# Shaping a helical minibinder against a DUF523 protein

The target is a DUF523 domain-containing protein from the Terrabacteria group, and the sequence may represent a single domain. The binder is a helical miniprotein of 71 residues.

Target: MPGVAFVAHCMLNQNSKTIGGARCPGIYSPLVDVLRENGWRIEQMPCPELAFTGLNRFWAVREQYDTMAFRRHCRRLASAVVGAIDVHLKAGREVVLVGVEGSPSMGVCITSSDSKRAGLPTWKEGSSELTPGQGIFIEELRGEMADRGMAEPRSIGITQPLPDYNKRTEKARLEAFFG

Starting binder: SRERRAVEAFMEKMLDELDSRPDLLPENRSKAQVFLMRIFNELNAKVARGGKLTEEDRREIEAQLQGYLQN

Backbone model:
């Protein structure tokens, strides 16, 4: 039975990441290979950070994006994505969400956080803390689906940004999820 | 608090002005969005230190936003 994967923008176009952030050309092939091998349709979600800041976006943590402006922006994008999800669900297709772990906007189980960076408008040197939690856009997607009374899709976050990332383990994890 | 509610009401007004311009060039929209994100954080920090959203703040922020709303 073919399902539909709604995939974070950067997994299909890694050049959309912050300047210097791309880890491979264009497409994150472990994900795309697994989806195709298992007959999944692929839908690309917009990049909420790129759409908000433009091409020269800065690296930031959840607290810096957790503002009225970014949340209103994310709700607008989420409304469109959820509308597309609803079409597939009504057609009887399984839908899943594919996020990016560590992302302040797209994290599924893990986001980037630093309470000392709240209120700072731009990138600063130093590290961020990976913490349990969702990215802002994932929160707005789930909230919109809940507001519409829709069943929440299964979700999985790509771990490529995480320090313990291993490509073989990641691909095996994806095969178990989509297989 | 009263001061946080004043910041939120002001920010909602500023975001409504931005949203009233669907014609704005994408580059200018992005700049305005980043500006308003910074302002929200700065005003919240000011209130957290015991300050207030002043009429001078409102005038300065509104003027800066108008600059971004020019195509």
């Amino acid at each position: 039975m073919p399902g539909v994967a709604f995939v974070a923008h950067c997994m299909l176009n890694q050049n959309s990441k912050t300047i210097g952030g791309a880890r491979c050309p264009g497409i994150y092939s472990p994900l795309v290979d697994v989806l195709r091998e298992n007959g999944w349709r692929i839908e690309q979600m917009p990049c909420p950070e790129l759409a908000f800041t433009g091409l020269n976006r800065f690296w930031a943590v959840r607290e810096q994006y957790d503002t009225m402006a970014f949340r209103r922006h994310c709700r607008r994008l989420a409304s469109a994505v959820v509308g597309a999800i609803d079409v597939h669900l009504k057609a009887g297709r399984e839908v899943v969400l594919v996020g990016v772990e560590g992302s302040p906007s797209m994290g599924v189980c893990i986001t980037s956080s630093d309470s000392k960076r709240a209120g700072l408008p731009t990138w600063k040197e130093g590290s961020s803390e990976l913490t349990p939690g969702q990215g802002i856009f994932i929160e707005e997607l789930r909230g919109e689906m809940a507001d519409r009374g829709m069943a929440e899709p299964r979700s999985i976050g790509i771990t490529q940004p995480l320090p313990d990332y291993n490509k073989r383990t990641e691909k095996a994890r994806l095969e178990a999820f989509f297989g | 608090s009263r001061e946080r509610r004043a910041v939120e009401a002001f920010m909602e007004k500023m975001l409504d002005e931005l949203d009233s311009r669907p014609d704005l060039l994408p580059e200018n929209r992005s700049k305005a969005q980043v500006f308003l994100m910074r302002i929200f954080n700065e005003l919240n920090a000011k209130v957290a230190r015991g300050g207030k959203l002043t009429e001078e703040d409102r005038r300065e922020i509104e003027a800066q936003l108008q600059g971004y709303l020019q195509n």

Binder helix 1 lies against target M68 and A69 and forms salt bridges with R72 and R76. Helix 2 covers target F52, T53, Y65, T67 and M68 and reaches G119.

Nothing here is measured in a laboratory: every structure and outcome comes from computational prediction. Each variant is compared with its parent, the best design up to that point. All substitutions are in the binder.

## Helix 1 and the adjoining face of helix 2

The first variant is E8D/M11Q/L15I/D19N. Binder E8 and M11 touch target M68, L15 lies against M68, A69 and R72, and D19 pairs with R72 and R76. The variant is predicted to have much lower affinity than the parent, and no reliable binding geometry emerges. Lost charge at position 19 and a reshaped surface around target M68 are both plausible causes.

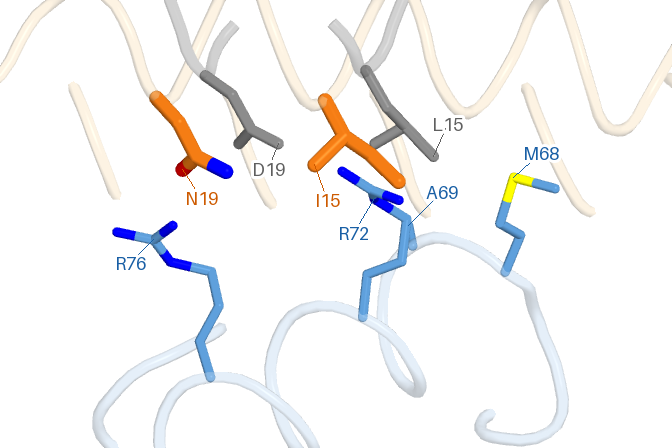
L15I and D19N near target M68, A69, R72 and R76, with old side chains gray, new ones orange and target residues blue. Throughout, dashed lines are the polar contacts of just the one model drawn; the text goes by what most predictions agree on, which may be fewer bonds.

L15D/S30L/F40Q changes the same leucine, along with S30, which grazes target A51 and F52, and F40, which rests on T67 and M68. In the model this seems to hurt binding badly, leaving the binder without a settled position. Aspartate might appear to suit target R72, but it would also press a charge against nonpolar M68 and A69.

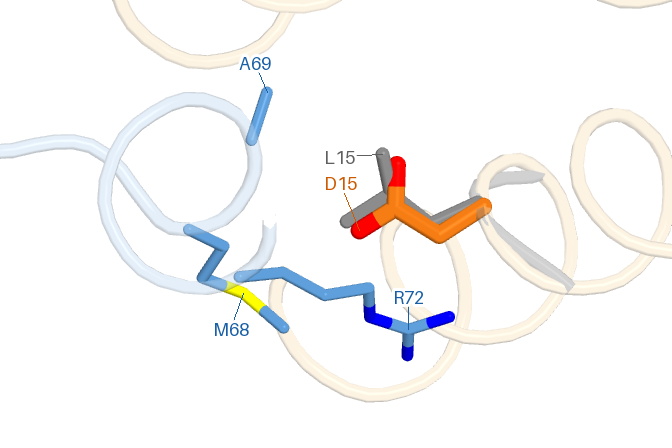
L15D, overlaid on the parent's pose, beside target M68, A69 and R72.

In M11L/Q33K/F40L, two binder residues touching target M68 change, as does Q33, which lies against F52 and hydrogen bonds to its backbone. This variant is expected to bind far less tightly than the parent, and its placement is uncertain. The leucines may cover M68 poorly, while lysine would bring positive charge near target R76.

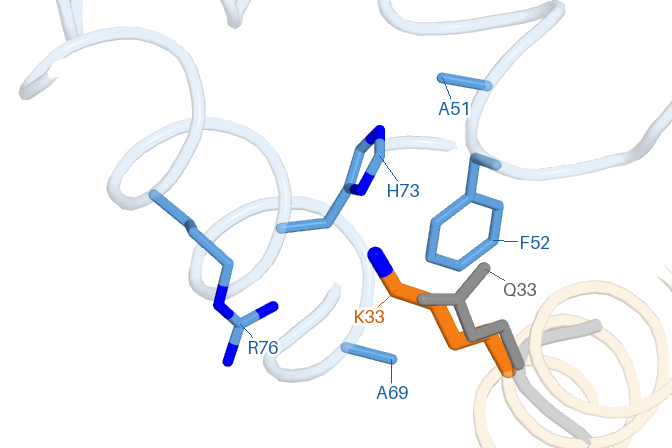
Q33K, overlaid on the parent's pose, with target A51, F52, A69, H73 and R76.

E8W/M11F/S30K/R38L puts aromatic rings at two positions touching target M68, and replaces S30 and R38, which only brush A51/F52 and P121, respectively. Set against the parent, its computed binding is greatly inferior. With no dependable complex to inspect, crowding around M68 is only one possible explanation.

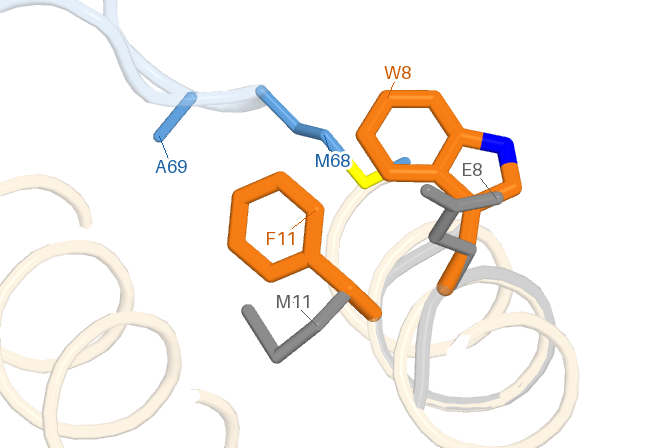
E8W and M11F, overlaid on the parent's pose, near target M68 and A69.

M11Y/D16L/S30A/M37L alters the M68 contact at position 11, the salt bridge from D16 to target R72, the peripheral S30, and M37, which lies across F52, Y65 and T67. The predicted effect is detrimental, though less severe than before. The binding mode is unresolved. Leucine cannot maintain a salt bridge, and its branched shape may fit position 37 less well than flexible methionine.

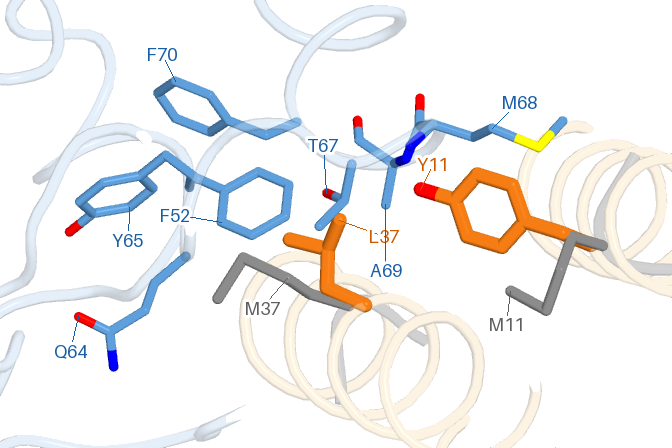
M37L and M11Y, overlaid on the parent's pose, among target F52, Q64, Y65, T67, M68, A69 and F70.

## Along helix 2

Q33I/R38N/N41K replaces the glutamine bonded to target F52, the arginine near P121 and the asparagine resting on G119. Modelling suggests that it strongly disfavors complex formation, and yields no trustworthy arrangement. Isoleucine has no side-chain hydrogen bond to offer, and lysine may be too long for a close approach to the glycine.

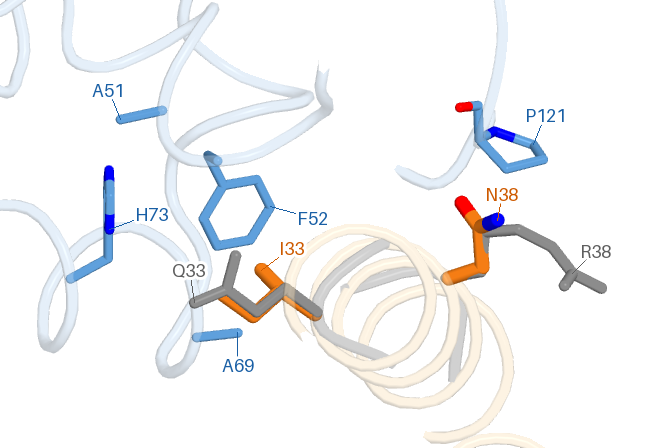
Q33I and R38N, overlaid on the parent's pose, with target A51, F52, A69, H73 and P121.

R4K/S30L/F40Q changes R4, which has no stable target contact, S30 at the edge of target A51 and F52, and F40 on T67 and M68. It is predicted to enhance affinity greatly, and becomes the parent. Binder Q40 still touches T67 and now hydrogen bonds to the backbone of M68, which phenylalanine's ring cannot do. L30 only skims A51, F52 and G54, and K4 stays off the interface. Elsewhere, N41 gains a bond to the backbone of target Q64, V34 reaches F52, and E12 contacts M68 while M11 lets go.

The new backbone bonds offer a reasonable explanation, although no substitution is tested alone. The comparison with L15D/S30L/F40Q is instructive: the two variants differ only at positions 4 and 15, so L15D is the likely cause of the earlier loss.

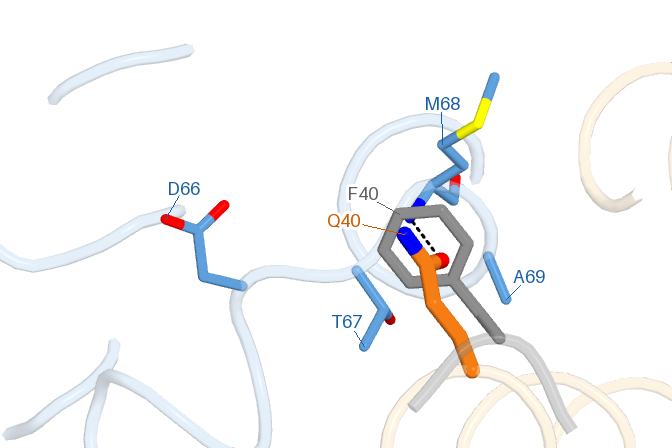
F40Q beside target D66, T67, M68 and A69.

Next comes R21H/Q40F/N41H/Q64R. Binder R21 and Q64 make no lasting target contact, whereas Q40 bonds to the backbone of target M68, and N41 to those of target Q64 and G119. In the prediction, binding appears to suffer, and the parent is retained. F40 touches T67 and M68 without the hydrogen bond. H41 contacts T67 and G119 but keeps only the bond to target Q64. Binder M11 regains M68, and V34 loses F52. This partial return to the starting arrangement supports a role for the amides at 40 and 41, without separating them.

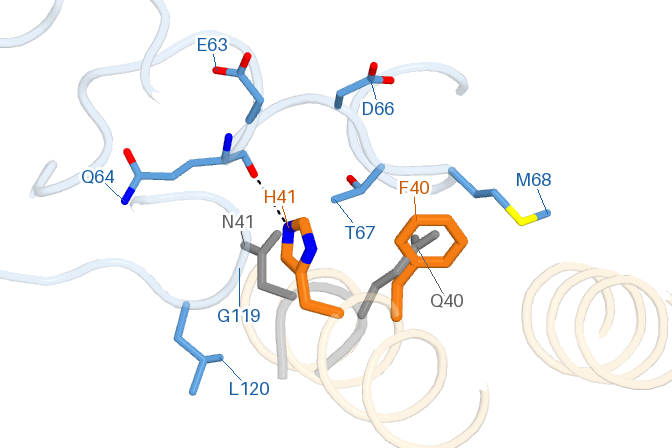
N41H and Q40F with target E63, Q64, D66, T67, M68, G119 and L120.

## Contacts shared between the helices

E8K/D19S/M37L affects E8 on target M68, D19 between R72 and R76, and M37, which in this parent touches F52, F58, Y65 and T67. The variant is expected to bind much more weakly than the parent, and cannot be docked with confidence. Removing acids and adding a lysine probably suits the target's arginines poorly, and M37L may again contribute.

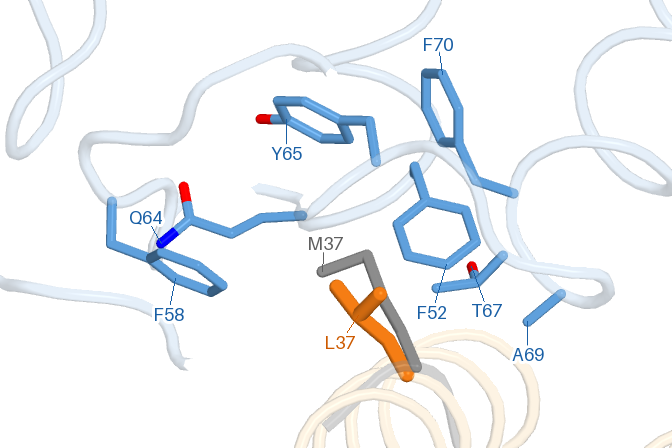
M37L, overlaid on the parent's pose, among target F52, F58, Q64, Y65, T67, A69 and F70.

E12Q/L15D/N41I replaces E12 and L15, both against target M68, and N41, with its bonds to the Q64 and G119 backbones. Its modelled binding proves far inferior to the parent's, with no well-defined complex. The suspect L15D recurs, and isoleucine cannot reproduce asparagine's hydrogen bonds.

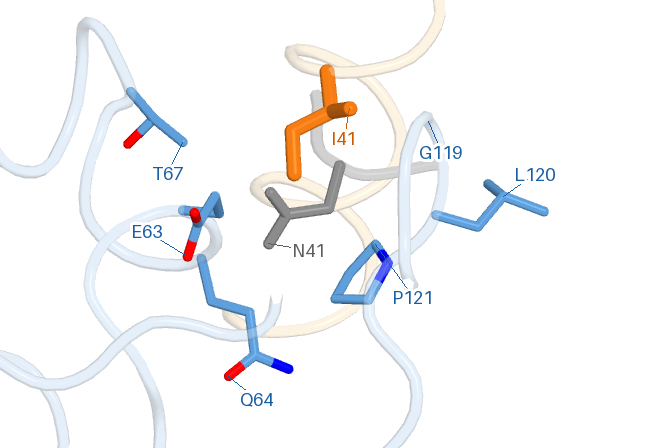
N41I near target E63, Q64, T67, G119, L120 and P121.

E8Q/E12P/Q33R removes two glutamates touching target M68 and the glutamine bonded to F52. The computed verdict is strongly detrimental, and the binder's position is unclear. Proline lacks the backbone NH needed within a helix and may distort helix 1, while arginine could be repelled by target R76.

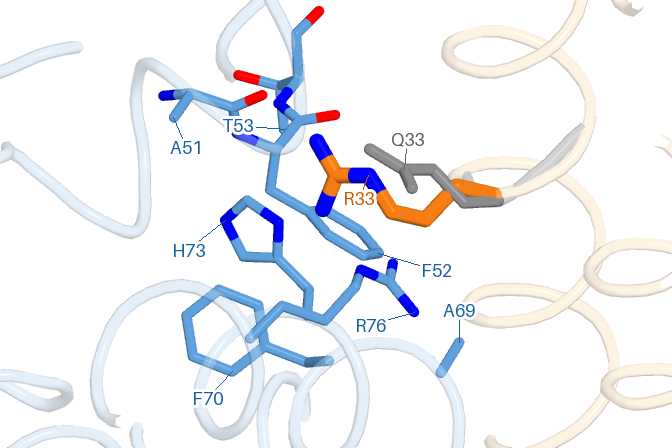
Q33R, overlaid on the parent's pose, with target A51, F52, T53, A69, F70, H73 and R76.

## Helix 2 and the target loop around G119

L25D/Q33R/N41K combines a change at L25, a binder loop residue without steady target contact, with changes to Q33 on target F52 and N41 on Q64 and G119. It is predicted to disfavor the complex heavily, and no convincing bound structure appears. Long cationic side chains may fit poorly where both amides meet the target backbone.

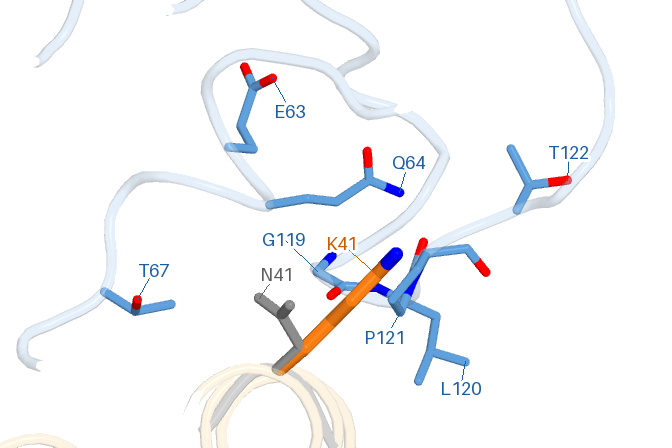
N41K, overlaid on the parent's pose, near target E63, Q64, T67, G119, L120, P121 and T122.

M37F/E42V/A48K/G51E changes the methionine spanning target F52, F58, Y65 and T67, plus three residues with no consistent target contact. Affinity is predicted to rise, and this variant becomes the parent. F37 lies against F52, Y65 and T67. V42 meets target L120, as do R38 and N41, and K48 hydrogen bonds to the backbone of S115. E51 remains uninvolved. Binder Q33 loses its bond to F52, and V34 leaves T53.

An aromatic ring among target aromatics and a wider grip on the loop could each explain the gain. The lost Q33 bond also shows that this interaction is dispensable in the model, so it may not account for earlier losses involving that position.

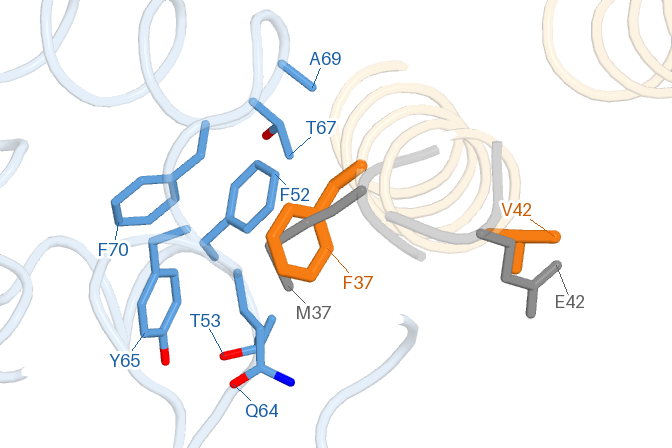
M37F and E42V, with target F52, T53, Q64, Y65, T67, A69 and F70 drawn.

E12P/D16S/R38K/N41P alters E12 on target M68, D16 paired with R72, R38 on L120, and N41 against Q64, G119 and L120. Predicted binding suffers severely, with no credible placement. A proline in each contacting helix may deform the scaffold, obscuring the effects of the other substitutions.

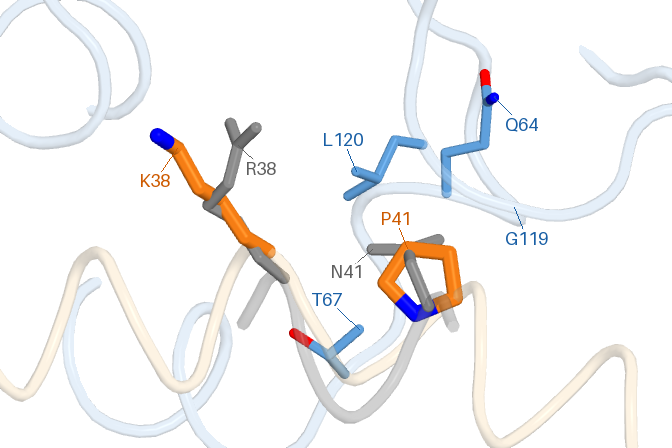
N41P and R38K, overlaid on the parent's pose, near target Q64, T67, G119 and L120.

## Around target F52 and M68

L30H/L36I/Q40V replaces L30, now resting on target F52, L36 at the fringe of A69, and Q40, bonded to the M68 backbone. The variant is expected to bind far less well than the parent, and its orientation is undetermined. Valine cannot make that bond, and both it and isoleucine are beta-branched, which tends to destabilize helices.

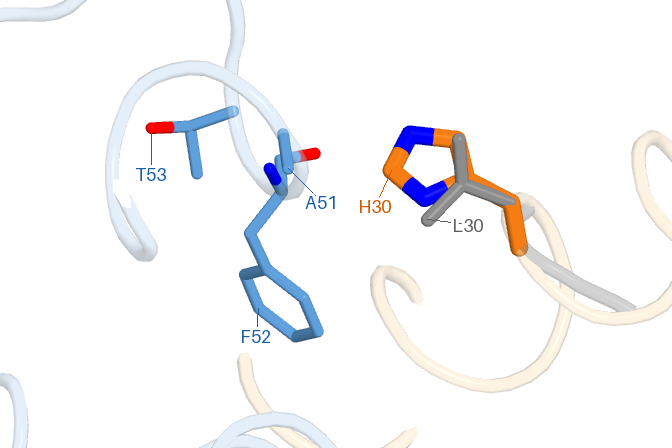
L30H, overlaid on the parent's pose, beside target A51, F52 and T53.

L15F/Q40H/V42P changes L15 on target M68, A69 and R72, Q40 on T67 and M68, and V42 on L120. Against the parent, its computed binding is much poorer, and no reliable complex results. Proline may disrupt helix 2, and the two rings may crowd M68, but these effects cannot be separated.

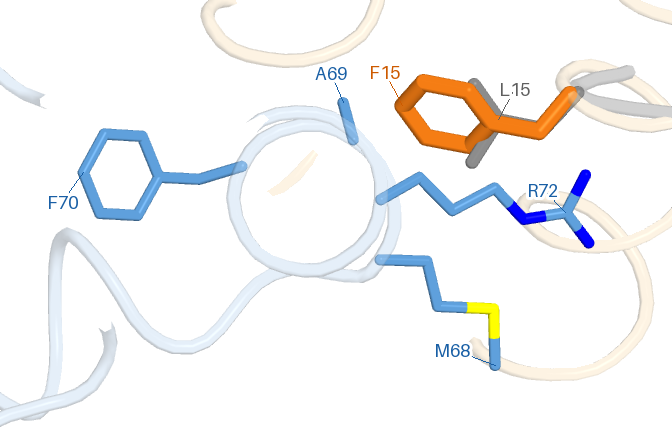
L15F, overlaid on the parent's pose, with target M68, A69, F70 and R72.

## The resulting interface

The best design carries R4K/S30L/M37F/F40Q/E42V/A48K/G51E. It is predicted to bind far better than the starting binder, and its interface is modelled with confidence.

Final binder: SREKRAVEAFMEKMLDELDSRPDLLPENRLKAQVFLFRIQNVLNAKVKRGEKLTEEDRREIEAQLQGYLQN

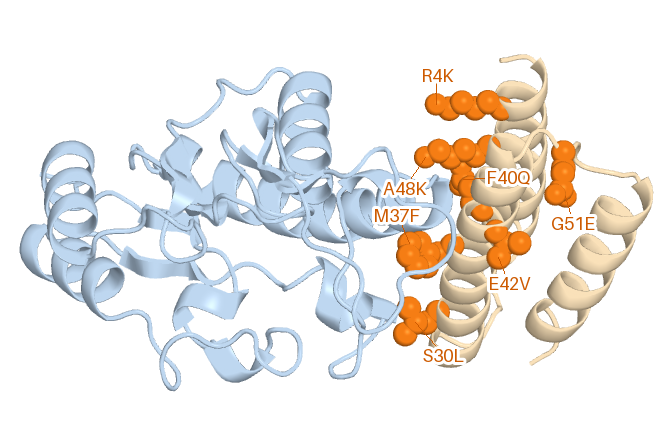
The whole final complex, with the target pale blue, the binder pale orange and side chains that differ from the start as orange spheres.

On helix 1, the predictions favor leucine at 15 against target M68, A69 and R72, flanked by E8 and E12 on M68 and by acids at 16 and 19 that pair with R72. On helix 2, they favor an aromatic residue at 37 against target F52, Y65 and T67, with L30, Q33 and V34 also covering F52. Amides at 40 and 41 bond to the backbones of target M68 and Q64. Binder R38 and V42 rest on target L120, A45 on A118, and K48 bonds to the S115 backbone.

The predictions argue against aspartate at 15, prolines within the helices, loss of the acids facing R72, and replacement of the amides at 40 and 41. Positive charge at 33, near target R76, also appears unfavorable, and binder R29 already sits close to that arginine, a possible remaining repulsion. Because every variant combines substitutions, these preferences are best read as a pattern, with L15D the closest to an individually established effect.